Interviewer: The target is a YhcH/YjgK/YiaL family protein from the Bacteroidota/Chlorobiota group: MTFLGGHDLTTLEAGRHDIDGDRLYAIVADDSARDDVNPLEAHRAYIDVQLAVTGSFPVLWRPLETCTMLRADYAADSDIILYDDMPSSLILLEPGTALVLHPNDAHAPQPPDVAVRKIVFKVSVKL

The starting nanobody, numbered sequentially along its chain, is: DVQLQASGGGSVQAGGSLRLSCVASQNIIISGLMGWYRQVPGSQRERVALIFNDLAALAGSVEGRFTISRDNAKNSIYLQMNNLKPEDSAVYYCRATYNGTYWGQGTQVTVSS

Backbone model:
């Protein structure tokens, strides 16, 4: 996949970019500092590959099999289930690294301290 | 409202150690994302370390040399800085996110070669 090599990531328009229809797409987002703490989420239909393009942001993590505190049941239209469990890991995602999150990875990207550009590649688990 | 008091800065030789402390006026360590940042005049603040409950993350530039920790009884977080280098010289600030964003006053760290 040459999407990363073929684009200036800092100038892409925010929003969804199709690479191979629903099998592979990217969400480009510009995020800013907020006061809230996001809950853990998990996906069933997709693997996330998260990158920081500019800036950095924290990601909280917990193995899904250990989550017991359901916050919101799975919604197929958003592909999200939410949990109130305490995280078991804290990761600082910085430019030059990627975080691969499988459906068994409950995770919570947190608001950044300064404005960041991030990309989430959604890779369908179905072939 | 939350007040943060940072202390522990000073001058050391390269290779030395310092321990920074940040005391919060309210018990926010349980529910907040806290951290240490540093700034050299003329540059943007740089994130150095984060802590959420017992979980810690360090910027790549200080990983293996710095450790962040907390003490709930003292309502404090700490930054242990080992093997200091001249490029670690900066004003260090603590920060908390707890129903708002709060910054401590800076504490100067100067590392001489």
């Amino acid at each position: 996949m040459t999407f990363l090599g073929g684009h200036d990531l800092t100038t892409l328009e925010a929003g969804r970019h199709d690479i191979d229809g629903d099998r592979l797409y990217a969400i480009v987002a510009d995020d800013s500092a907020r006061d809230d703490v996001n809950p853990l989420e998990a996906h069933r239909a997709y693997i996330d590959v998260q990158l920081a393009v500019t800036g950095s942001f924290p990601v909280l993590w917990r193995p899904l099999e250990t989550c017991t505190m359901l916050r919101a049941d799975y919604a197929a239209d958003s592909d999200i289930i939410l949990y109130d469990d305490m995280p078991s890991s804290l990761i600082l995602l910085e430019p030059g690294t990627a975080l691969v999150l499988h459906p068994n990875d409950a995770h919570a990207p947190q608001p950044p301290d300064v404005a960041v550009r991030k990309i989430v590649f959604k890779v369908s688990v179905k072939l | 409202d939350v007040q943060l008091q940072a202390s522990g800065g000073g001058s050391v030789q390269a290779g030395g150690s310092l321990r920074l402390s940040c005391v919060a006026s309210q018990n926010i360590i349980i529910s907040g994302l806290m951290g240490w940042y540093r700034q050299v005049p003329g540059s943007q603040r740089e994130r150095v370390a984060l802590i959420f409950n017992d979980l810690a993350a360090l910027a790549g530039s200080v990983e293996g040399r710095f450790t962040i920790s907390r003490d709930n009884a003292k309502n404090s977080i700490y930054l242990q800085m080992n093997n200091l280098k001249p490029e670690d010289s900066a004003v260090y600030y603590c920060r908390a996110t707890y129903n708002g964003t709060y910054w401590g006053q800076g504490t100067q760290v100067t590392v001489s070669s």

Designer: Every structure and binding outcome here is computed rather than measured.

Interviewer: Is predicted binding enhanced by the nanobody replacements L55Y and G100N?

Designer: No, greatly diminished. L55 in CDR2 lies against target P87, S88, S89 and L90, while G100 in CDR3 only grazes target D35. The mutant cannot be placed reliably. Tyrosine may be too bulky, but either replacement could be responsible.

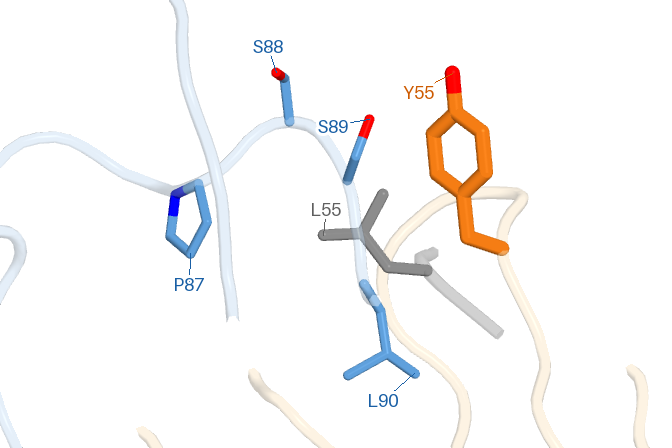
L55Y beside target P87 to L90, with old side chains gray, new ones orange and target residues blue. Throughout, dashed lines are the polar contacts of just the one model drawn; the text follows the consensus of the predictions, so the two can differ.

Interviewer: Which direction does predicted binding move with F52Y and T97N?

Designer: Upward, making this the incumbent. In CDR2, Y52 keeps phenylalanine's contacts with target L60 and P87 but loses M86. In CDR3, N97 hydrogen-bonds to the backbone of target D35, which threonine hardly reached. Binder L33 also meets target L90. Retaining a ring while adding a hydrogen bond plausibly helps.

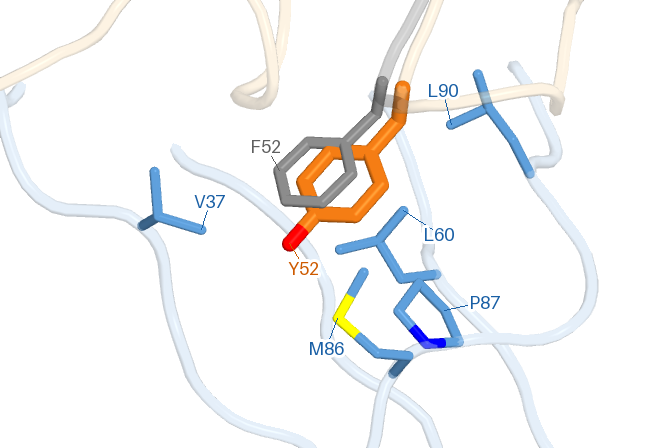
F52Y with target V37, L60, M86, P87 and L90.

Interviewer: With A56T and L58H, is the binder predicted to become less sticky?

Designer: No, stickier, and both are carried forward. These CDR2 positions only brush target L90 and L92 respectively, before and after, so the contacts don't explain the gain.

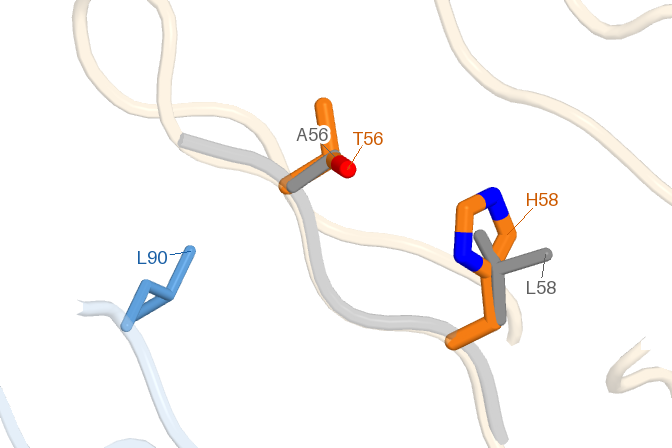
A56T and L58H with target L90.

Interviewer: Where does I29P with L55T stand against the incumbent in predicted binding?

Designer: Far behind, with no dependable placement. I29 in CDR1 has no lasting target contact, but proline could distort its loop. Threonine also offers less hydrophobic surface to target P87 through L90. This mutant cannot separate those effects.

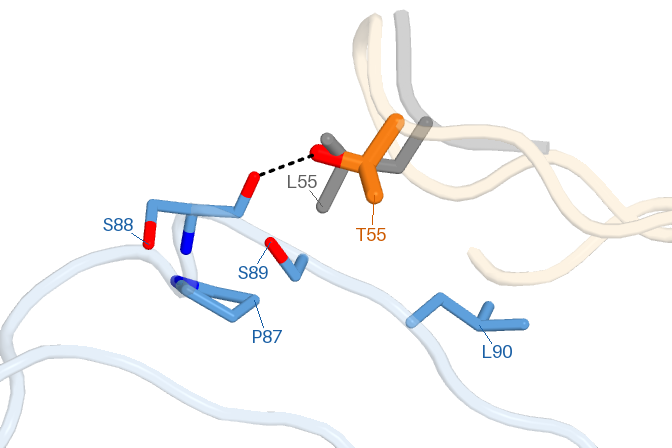
L55T with target P87 to L90.

Interviewer: Describe the change in predicted affinity from T56F and A57Y.

Designer: It falls steeply. F56 loses threonine's slight contact with target L90, and Y57 rests on target L92 where alanine sat on L90. Binder G60 loses its backbone hydrogen bond to target E94. New contacts elsewhere, including to target D35 and D113, don't compensate. Two large rings may crowd this part of CDR2.

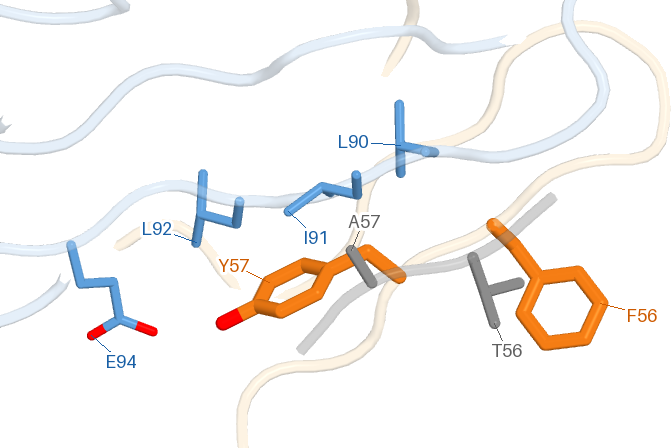
T56F and A57Y with target L90, I91, L92 and E94.

Interviewer: Do I51Y and H58R enhance predicted binding?

Designer: No, it is essentially unaltered, so the incumbent stays. These CDR2 positions still only skim target L90 and L92, which may be why larger residues fit. Binder N53 gains contact with target M86, and binder R95 a salt bridge to target D113, without net benefit.

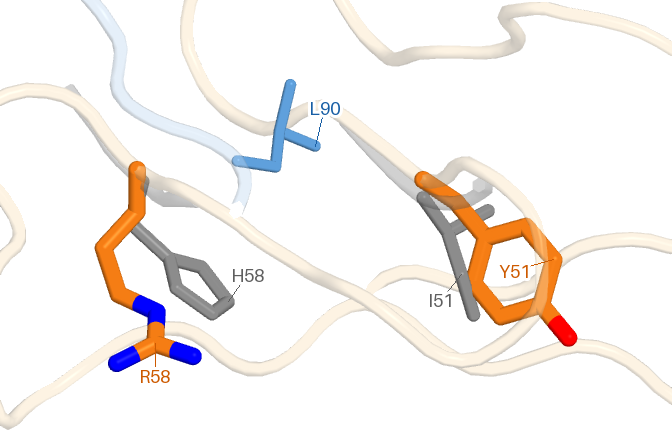
I51Y and H58R with target L90.

Interviewer: Which way does predicted binding go with Y52R and N97D?

Designer: Sharply downward, and no convincing arrangement emerges. Arginine brings charge to where the ring covers hydrophobic target L60 and P87. N97 only grazes target D35 in the incumbent, but aspartate there would put two negative charges close together. Either could hurt.

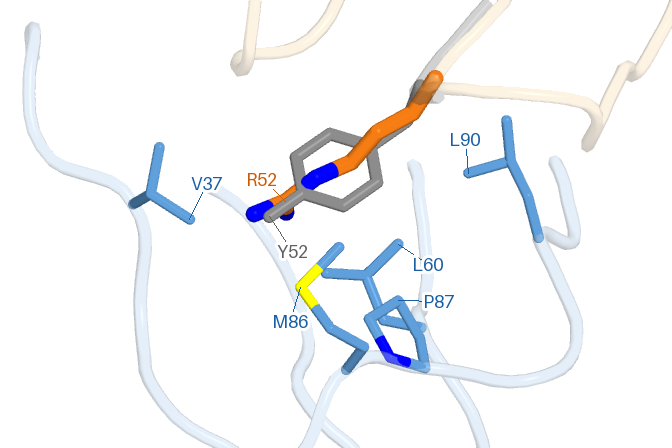
Y52R with target V37, L60, M86, P87 and L90.

Interviewer: Do A57S and A59L make the binder less sticky in the predictions?

Designer: Yes, much less, and its placement becomes uncertain. In CDR2, A57 sits on target L90, while A59 lightly touches target L92 and E94. Serine adds polarity against a leucine, and L59 may need more room than is available.

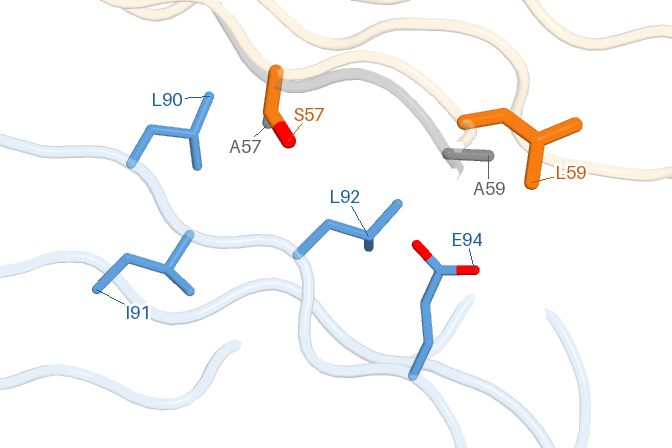
A57S and A59L with target L90, I91, L92 and E94.

Interviewer: Where do the predictions put Y52A with T101V?

Designer: Far behind the incumbent. A52 no longer covers target L60 and P87, and binder L55 loses target L90. In CDR3, V101 touches target D35 but lacks the hydroxyl for threonine's hydrogen bond. Both losses plausibly matter.

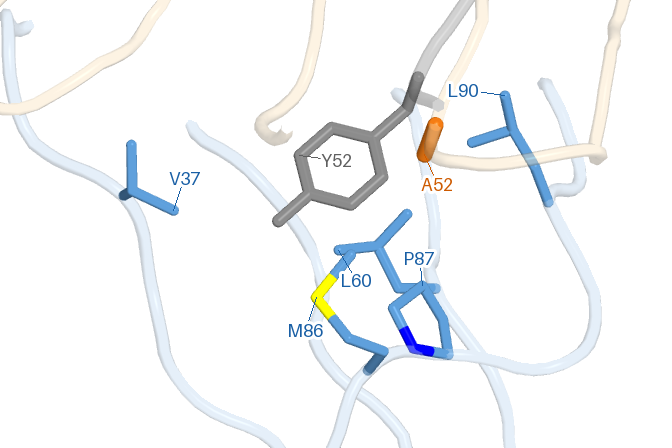
Y52A with target V37, L60, M86, P87 and L90.

Interviewer: What happens to predicted affinity with R95P and G100Q?

Designer: It holds steady, and neither is kept. In CDR3, R95 leans on target D113 and G100 grazes target D35, whereas neither new residue makes lasting contact. Hydrogen bonds from binder R47 to target S56 and binder T101 to target D35 also disappear. The contacts don't explain this tolerance, but these interactions seem individually dispensable.

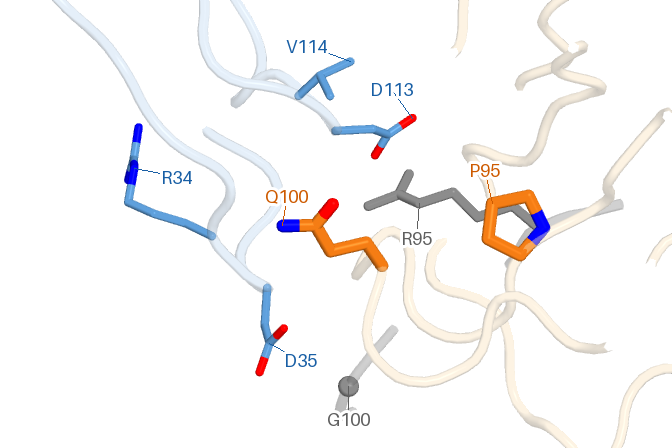
R95P and G100Q with target R34, D35, D113 and V114.

Interviewer: Is binding expected to be enhanced by Y52Q and T101D?

Designer: No, diminished, and the binder shifts. Q52 keeps target L60 and hydrogen-bonds to target Q110, but loses P87. D101 gives up the hydrogen bond to target D35, perhaps through charge repulsion, and touches target A33. Binder A57 and G60 also lose their holds on target L90 and E94.

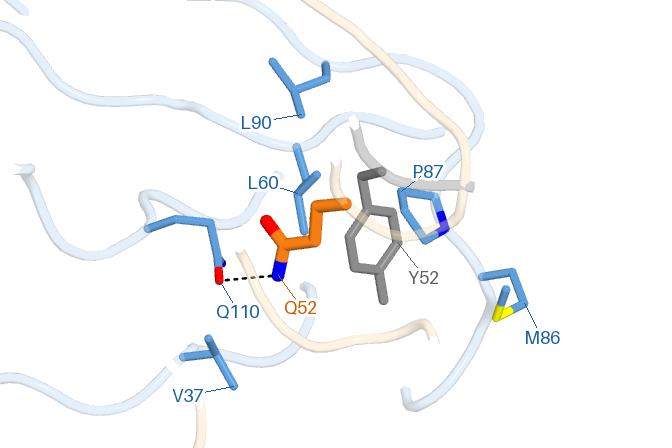
Y52Q with target V37, L60, M86, P87, L90 and Q110.

Interviewer: In which direction do L55F and T56E move predicted binding?

Designer: Far downward, leaving no trustworthy placement. Both mutants with a ring at 55 fare badly, suggesting limited room along target P87 to L90. However, glutamate also puts a charge near target L90, so the cause remains uncertain.

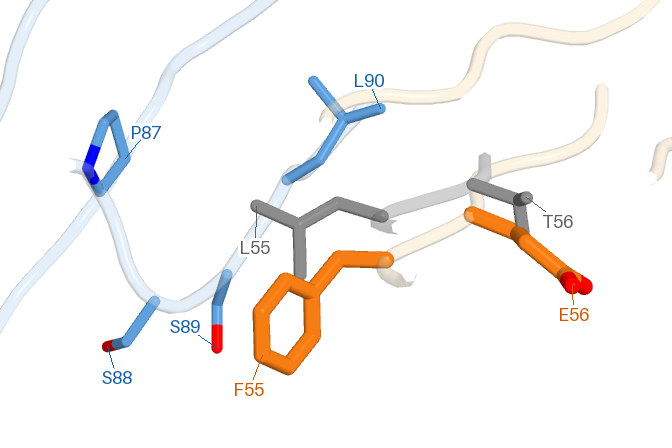
L55F and T56E with target P87 to L90.

Interviewer: With L33F and N53S, does the modelled binder become less sticky?

Designer: No, stickier, and it becomes the incumbent. In CDR1, L33 contacts only target Q110, while F33 also reaches V37, P58, L60 and L90. The ring appears to fill a largely hydrophobic patch. Binder Y52 gains target V37, and binder R95 forms a salt bridge with target D113. Position 53 in CDR2 just brushes target M86 either way.

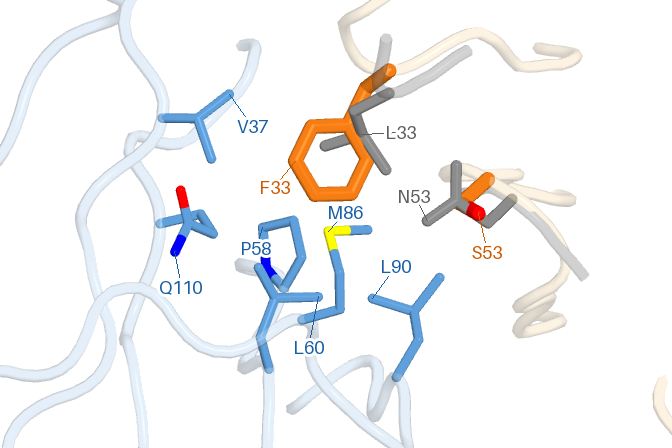
L33F and N53S with target V37, P58, L60, M86, L90 and Q110.

Interviewer: Where does S53N with G100K stand in predicted binding?

Designer: Level with the incumbent, which stays. Contacts with target M86 and D35 remain marginal, and lysine forms no salt bridge. Restoring N53 at no apparent cost suggests that F33 drives the preceding gain, though G100K clouds the comparison.

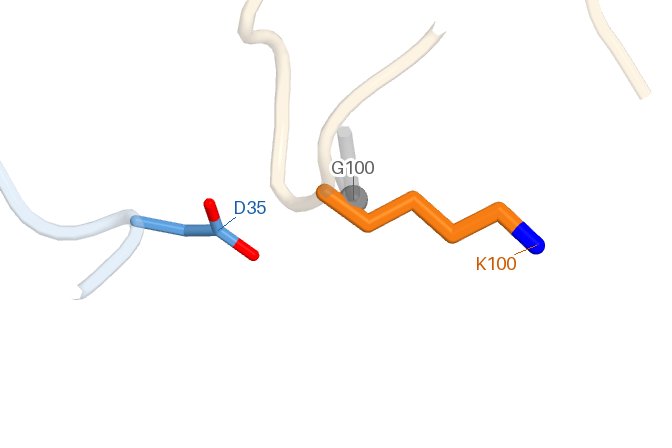
G100K with target D35.

Interviewer: Describe the change in predicted affinity from L55T and N99R.

Designer: It stays about the same, so neither is adopted. T55 keeps all of leucine's contacts with target P87 to L90, and position 99 in CDR3 stays clear of the target. Binder F33 loses target P58 and L60, while binder Y52 gains target M86. Threonine's earlier poor showing may therefore reflect I29P, or the absence of F33.

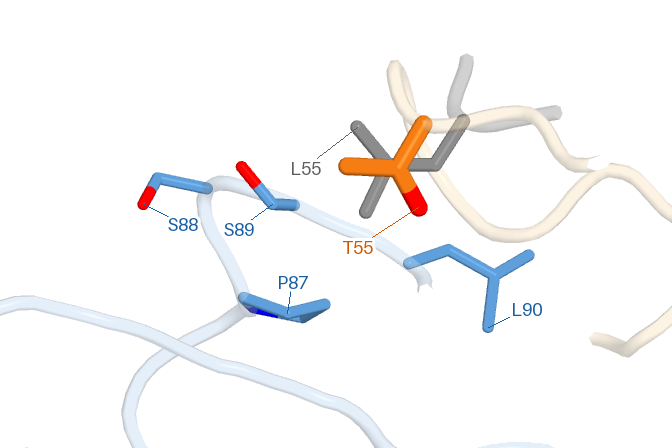
L55T with target P87 to L90.

Interviewer: Is predicted binding enhanced by F33N and R95V?

Designer: No, greatly diminished, and the binder docks differently. N33 trades the ring's broad packing for a hydrogen bond to the backbone of target S88. V95 touches target M86, and the salt bridge to target D113 is gone. Since an earlier mutant tolerates losing R95, the missing ring is the likelier cause.

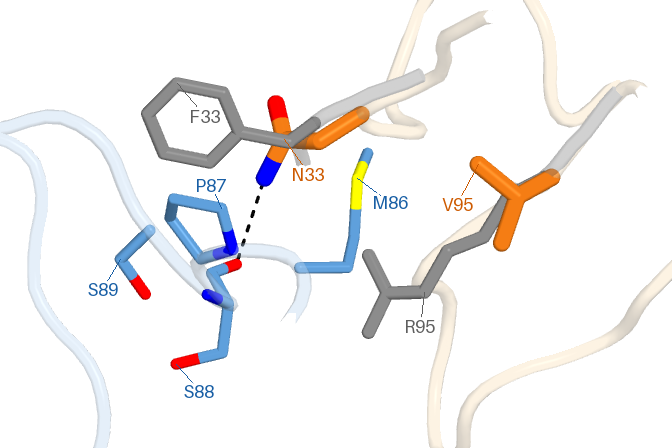
F33N and R95V with target M86 to S89, with the old binder laid onto the new pose.

Interviewer: Which design comes out best overall?

Designer: The one carrying L33F, F52Y, N53S, A56T, L58H and T97N. It is predicted to bind far better than the start, with moderate confidence in the interface. Its sequence is: DVQLQASGGGSVQAGGSLRLSCVASQNIIISGFMGWYRQVPGSQRERVALIYSDLTAHAGSVEGRFTISRDNAKNSIYLQMNNLKPEDSAVYYCRANYNGTYWGQGTQVTVSS

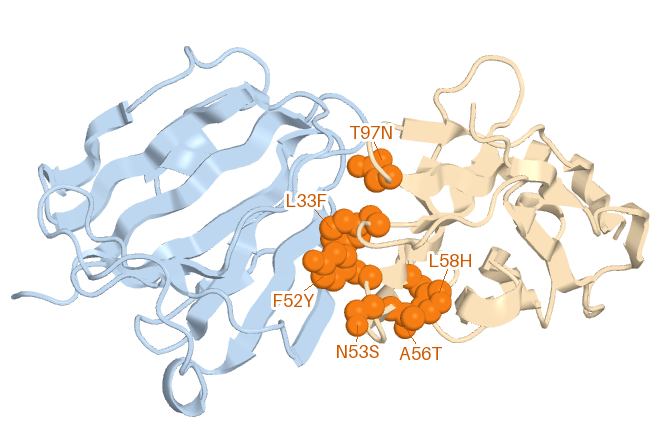
The final complex, with the target pale blue, the binder pale orange and side chains that differ from the start as orange spheres.

Interviewer: What does this target want from a binder?

Designer: The predictions favor aromatic residues at binder positions 33 and 52, covering target V37, P58, L60, P87 and L90, with binder L50 also on P58. They favor a moderately sized leucine at 55 along target P87 to L90, with threonine tolerated in one setting, and a small alanine at 57 against target L90.

Polar contacts surround that core. Binder framework residues Y37 and R47 engage target D113 through a hydrogen bond and a salt bridge, and the backbone of binder G60 bonds to target E94. Both Y37 and R47 are untested by replacement, as is G60. Binder R95 on target D113 and T101 on target D35 appear less essential, and binder positions 53, 58 and 99 seem permissive.

Since every replacement is tested in a pair, the cautions are inferences. The predictions disfavor removing the ring at binder 33 or 52, putting rings at 55 through 57, and placing acidic residues at 97 or 101 near target D35.